# Fitting a nanobody to a Campylobacter Arm domain, substitution by substitution

A lysine stands on a helix of this target between two glutamates, with leucines and isoleucines nearby, offering a binder both charge and a greasy surface. The target is an Arm DNA-binding domain-containing protein from Campylobacter, possibly just one domain of it, and the binder is a nanobody.

Target sequence: MASFANDLALKKFTLKNKNREWVKDDGVKFLYVLAYKTQKETTKTFYFKYQESDEKRTTKQIRLGKYPSITLAEARAKALELERLRDRGEDLQLATAK

Starting nanobody: QVQLQESGGGLVQAGGSLTLSCAVSGLTFSLYAMGWFRQAPGKEREFVAAINDGNGRTYYTDSVKGRFTISRDNAKNTVFLQMNSLKPEDTAVYYCAASLLRISPSQLREDRFLYWGQGTQVTVSS

All structures and binding effects here come from computation, and none is an experimental finding. Residues are numbered sequentially along each chain, without an antibody scheme.

The lysine is the target's K78, flanked by E74 and E81. In the starting model, the nanobody's CDR1 loop lies along this helix, CDR2 pairs an aspartate with K78, and CDR3 spreads from the helix to a neighboring strand and the target's tail. Each variant is built on the running best and compared with it.

## 1. L114R

Q: The binder's L114, in CDR3, rests against L94 in the target's tail. What does arginine do here?

A: Predicted binding is improved, and L114R enters the running best. R114 keeps the L94 contact and also lies along the target's Q93 and A95. Its long side chain probably preserves leucine's nonpolar contact while reaching farther along the loop.

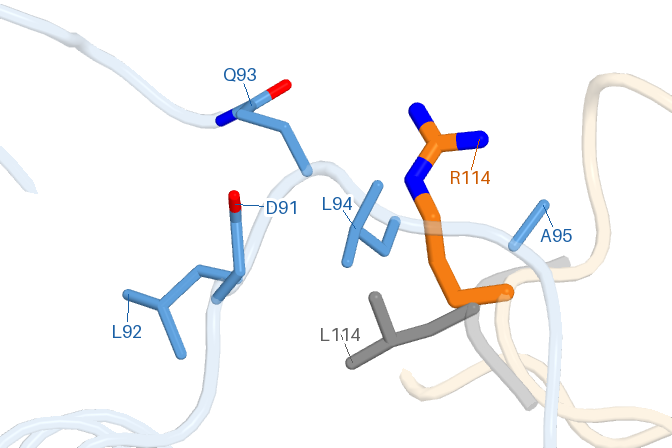
L114R beside target residues D91 to A95, with the old side chain gray, the new one orange and the target's residues blue. The close-ups each come from a single predicted structure, whose polar contacts are dashed; the text follows the consensus of the predictions, so the two can differ.

## 2. S99W+R112E

Q: Neither S99 nor R112, both in the binder's CDR3, makes lasting contact with the target. How do tryptophan and glutamate fare?

A: The pair is expected to help, and both are carried forward. W99 settles against the target's I62, L82 and L94, while E112 forms a salt bridge with its R63. The binder's L101 also meets R63, and its R102 gains a backbone hydrogen bond with the target's L64. Covering a hydrophobic patch and pairing opposite charges are both plausible benefits, but their shares cannot be separated.

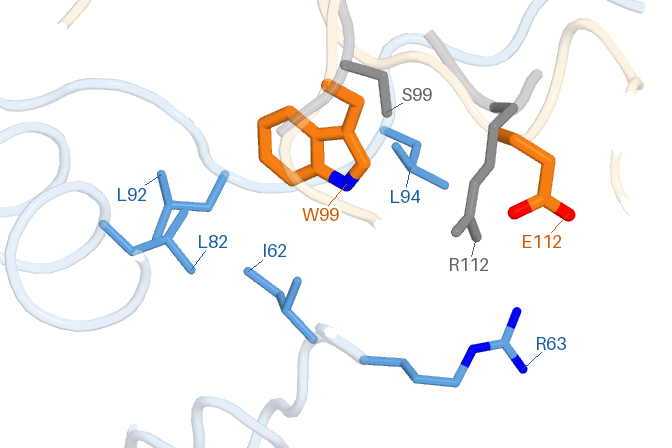
S99W+R112E with target residues I62, R63, L82, L92 and L94.

## 3. D53W

Q: In CDR2, the binder's D53 forms a salt bridge with the target's K78 but sits near the like-charged E74. What happens with tryptophan?

A: This variant is far less likely to bind, by the model, and is dropped. W53 lies against the target's I70, E74 and K78, while the binder's W99 loses touch with I62 and L82. The added surface apparently cannot make up for the missing charge pair.

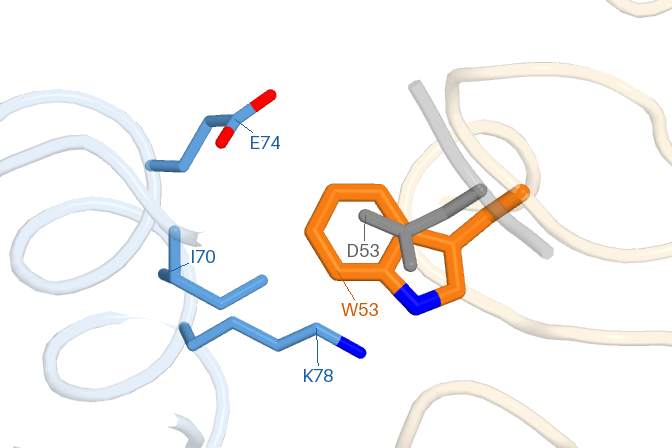
D53W with target residues I70, E74 and K78.

## 4. W99L+L100Q

Q: The binder's W99 covers the target's I62, L82 and L94. Beside it, L100 nestles against K78, E81 and L82, with a backbone hydrogen bond to K78. What if they become leucine and glutamine?

A: The combination is predicted to be severely damaging and is discarded. The model cannot place this nanobody reliably, so there are no new contacts to interpret. Shrinking one hydrophobic side chain and making the next polar may undermine the interface's center, though neither can be blamed individually.

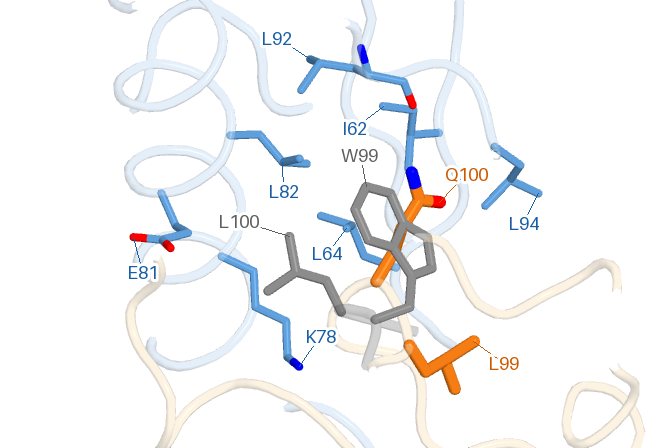
W99L+L100Q laid onto the earlier design's pose, with target residues including I62, K78, E81, L82 and L94.

## 5. L27R

Q: The binder's L27, in CDR1, only grazes the target's E81 and L85. How does arginine compare?

A: Predicted binding is sharply reduced, so L27 stays. R27 finds no stable partner, and its neighbors G26 and T28 lose their backbone hydrogen bonds to the target's R88 and E81, respectively. Leucine may help hold CDR1 in the shape those bonds require.

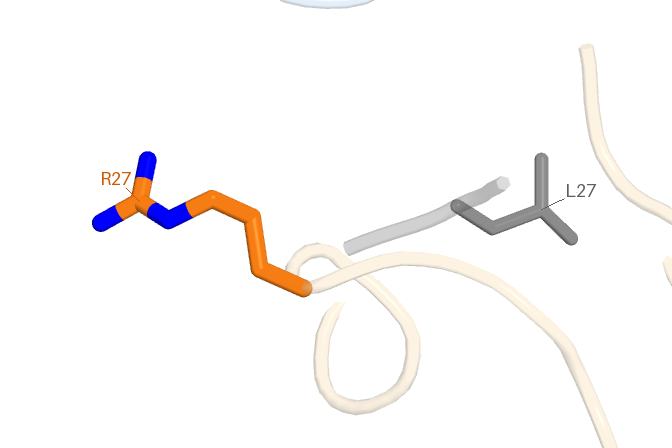
L27R, with the old binder laid onto the new pose and no target residue close enough to draw.

## 6. L100T

Q: The binder's L100 fits against the target's K78, E81 and L82. What does threonine alone do there?

A: It is expected to hurt badly, and the running best stands. The nanobody shifts, leaving T100 against the target's L94 and without the hydrogen bond to K78. Threonine is probably too small and polar to fill leucine's place on the helix.

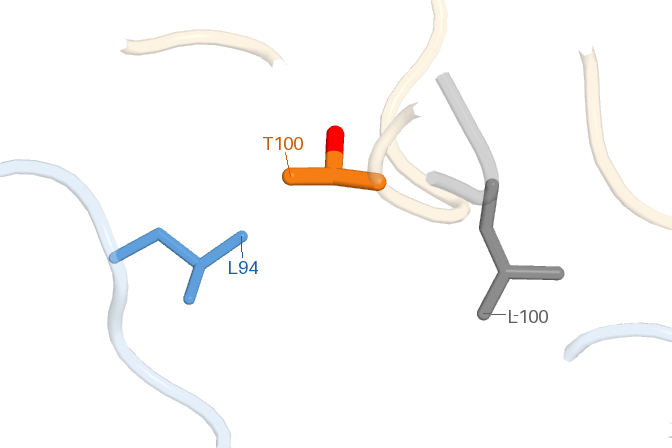
L100T with target residue L94, the old binder laid onto the new pose.

## 7. R102K

Q: The binder's R102, in CDR3, forms a salt bridge with the target's E74 and hydrogen bonds to the backbone of L64 and S69, while lying near the like-charged K78. How does lysine fare?

A: The model makes binding much less likely, and arginine is retained. K102 merely brushes E74, and both hydrogen bonds disappear. Charge alone seems insufficient: arginine's broad guanidinium group can engage several partners in a geometry that lysine's amine cannot copy.

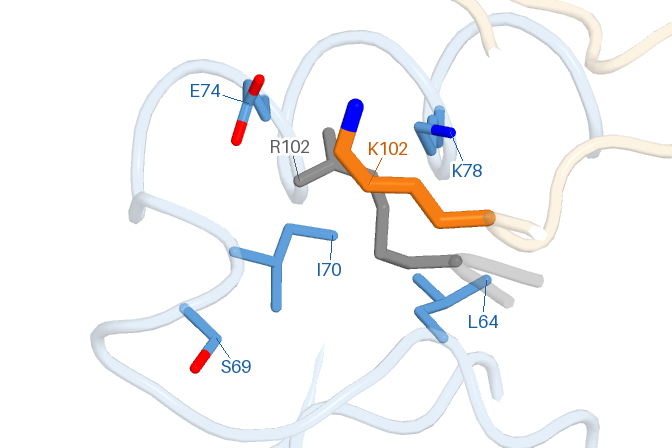
R102K with target residues L64, S69, I70, E74 and K78.

## 8. L100I

Q: What if the binder's L100, seated on the target's K78, E81 and L82, becomes isoleucine?

A: The substitution is predicted to be tolerated, with no clear gain, so leucine stays. I100 keeps the same contacts, including the hydrogen bond to K78. The binder's W99 trades the target's I62 and L82 for L92, apparently at little cost. Isoleucine is branched like threonine, which suggests that size and hydrophobicity matter more here than exact shape.

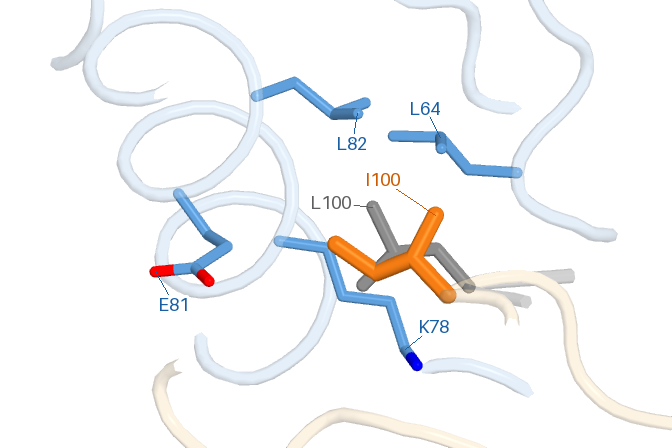
L100I with target residues L64, K78, E81 and L82.

## 9. D111Y

Q: The binder's D111, in CDR3, makes only glancing contact with the target's L94. What does tyrosine bring?

A: Predicted binding is greatly reduced, and the variant is set aside. Y111 just skims the target's A95, T96 and A97. The nanobody moves, and its W99 comes away from I62, L82 and L94. The bulky ring may disturb how CDR3 sits while gaining little in return.

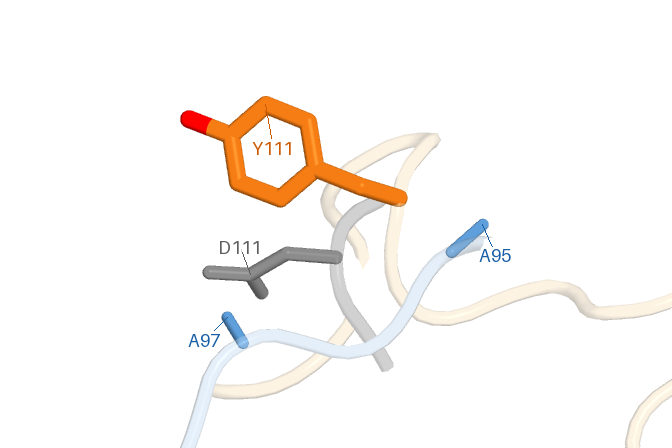
D111Y with target residues A95 and A97.

## 10. T28V+G54T

Q: The binder's T28, in CDR1, hydrogen bonds to the target's E81 and R84, while G54 in CDR2 lightly touches E74. What follows from valine and threonine, respectively?

A: Together they are expected to hurt considerably, and neither is kept. V28 retains its backbone bond to E81 but has no hydroxyl for side-chain bonds. T54 gains a hydrogen bond to E74, yet the binder's L31, R102 and E112 lose their links to the target's K78, L64 and R63, respectively. The missing hydroxyl, crowding in CDR2, or both could be responsible.

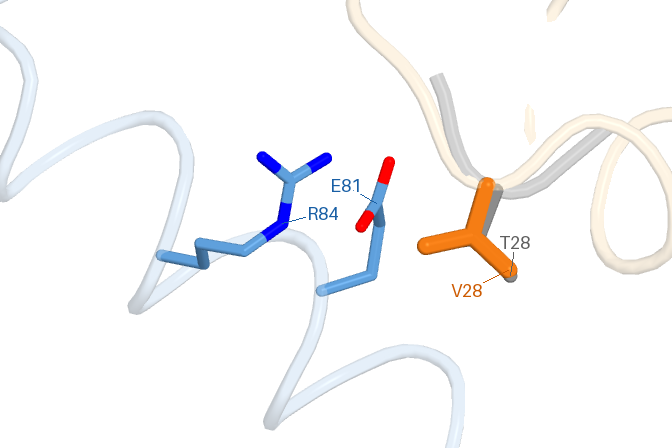
T28V with target residues E81 and R84.

## 11. R114S

Q: In the running best, the binder's R114 leans on the target's L94 and hydrogen bonds to the backbone of D91 and Q93. What does serine change?

A: Predicted binding is reduced, so R114 remains. S114 bonds to the backbone of the target's A95 but gives up arginine's contacts. Leucine and arginine both reach L94, and serine is probably too short to do so.

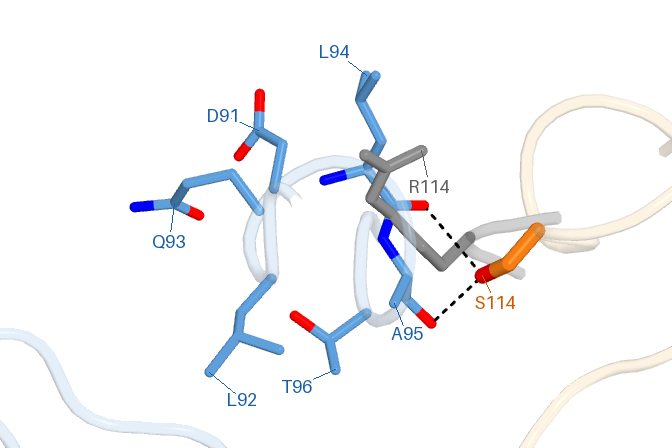
R114S with target residues D91 to T96.

## 12. T28L+L100N

Q: The binder's T28 bonds to the target's E81 and R84, and its L100 sits against K78, E81 and L82. How do leucine and asparagine do in their places?

A: The pair is predicted to be highly damaging and is not adopted. No dependable binding arrangement emerges. The result fits a preference for a hydrophobic residue at binder position 100, but the loss of T28's hydroxyl could also contribute.

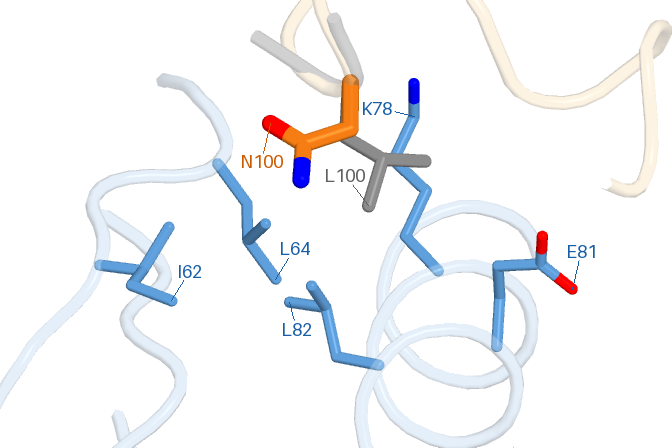
L100N laid onto the earlier design's pose, with target residues I62, L64, K78, E81 and L82.

## 13. P105S

Q: The binder's P105, in CDR3, has no persistent contact with the target. What does serine do?

A: This variant is more likely to bind, by the model, and becomes the running best. S105 makes no persistent contact either. Elsewhere, the binder's R102 meets the target's I70 and its Y115 hydrogen bonds to E90, while the salt bridge from its E112 to R63 is lost. Removing proline's constraint may let the loop settle differently, but the contacts offer no direct explanation.

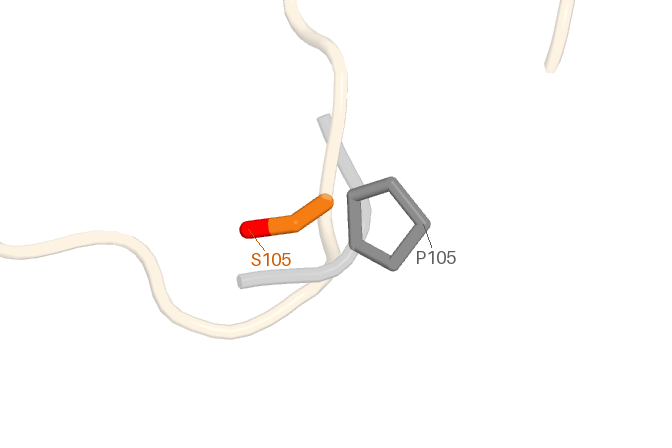
P105S, with no target residue close enough to draw.

## 14. D53S

Q: The binder's D53 still pairs with the target's K78 beside the negative E74. What happens with a small, neutral serine?

A: D53S is expected to hurt a great deal and is left behind. S53 scarcely reaches K78, and the binder's L31 loses its backbone bond to that lysine. With both large and small neutral replacements faring poorly, the salt bridge seems to outweigh any repulsion from E74.

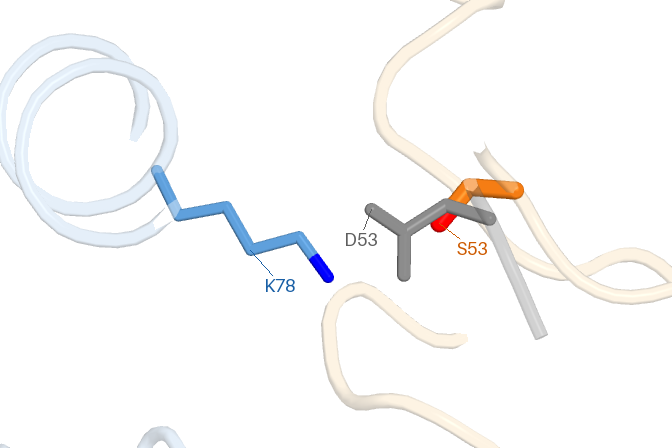
D53S with target residue K78.

## 15. D111N

Q: The binder's D111 now brushes the target's L94 and A95. How does asparagine compare?

A: Predicted binding is essentially unchanged, and aspartate stays. N111 skims the same residues, plus A97. The negative charge looks dispensable, which suggests that tyrosine's trouble was its bulk.

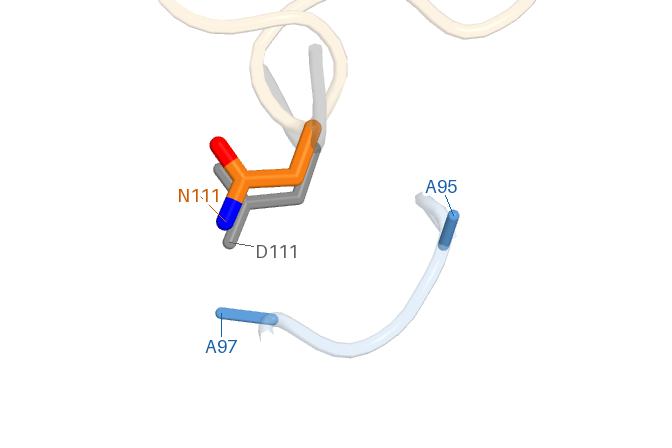
D111N with target residues A95 and A97.

## 16. G26W

Q: The binder's G26, in CDR1, makes a backbone hydrogen bond to the target's R88. What does tryptophan do there?

A: It is predicted to be tolerated without a clear advantage, so glycine is kept. W26 lies against the target's R88 and E90, and the hydrogen bond is gone. The new surface may roughly offset the lost bond.

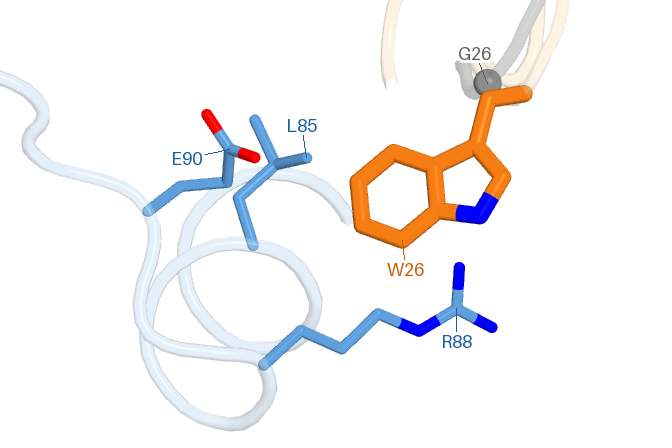
G26W with target residues L85, R88 and E90.

## What this target wants

The overall best design carries S99W+P105S+R112E+L114R. Its modelled interface is confident, and it is predicted to bind far better than the starting nanobody.

Final nanobody: QVQLQESGGGLVQAGGSLTLSCAVSGLTFSLYAMGWFRQAPGKEREFVAAINDGNGRTYYTDSVKGRFTISRDNAKNTVFLQMNSLKPEDTAVYYCAAWLLRISSSQLREDEFRYWGQGTQVTVSS

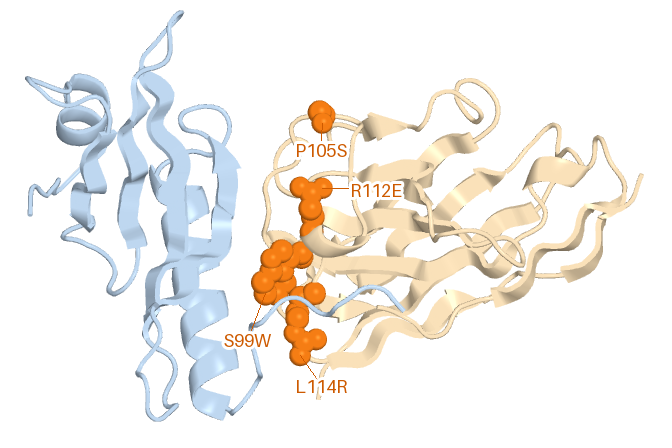
The whole final complex, with the target pale blue, the binder pale orange and side chains that differ from the start as orange spheres.

The predictions favor a hydrophobic center in CDR3: leucine or isoleucine at binder position 100, against the target's K78, E81 and L82. Beside it, W99 covers the target's I62, L82 and L94, though its benefit is only seen together with E112, whose salt bridge is absent from the final model.

Around that center, they favor specific charged side chains on the binder: aspartate at 53 for the target's K78, arginine at 102 for E74 and the nearby backbone, and arginine at 114 for the tail around L94. In CDR1, they support keeping L27 and, less certainly, T28, which joins Y32 in bonding to the target's E81. Serine is preferred to proline at binder position 105, probably indirectly.

The binder substitutions to avoid, by the model, are polar residues at 100, neutral ones at 53, lysine at 102, arginine at 27, serine at 114 and a bulky ring at 111. Position 26 accepts tryptophan and 111 accepts asparagine, neither with a predicted gain.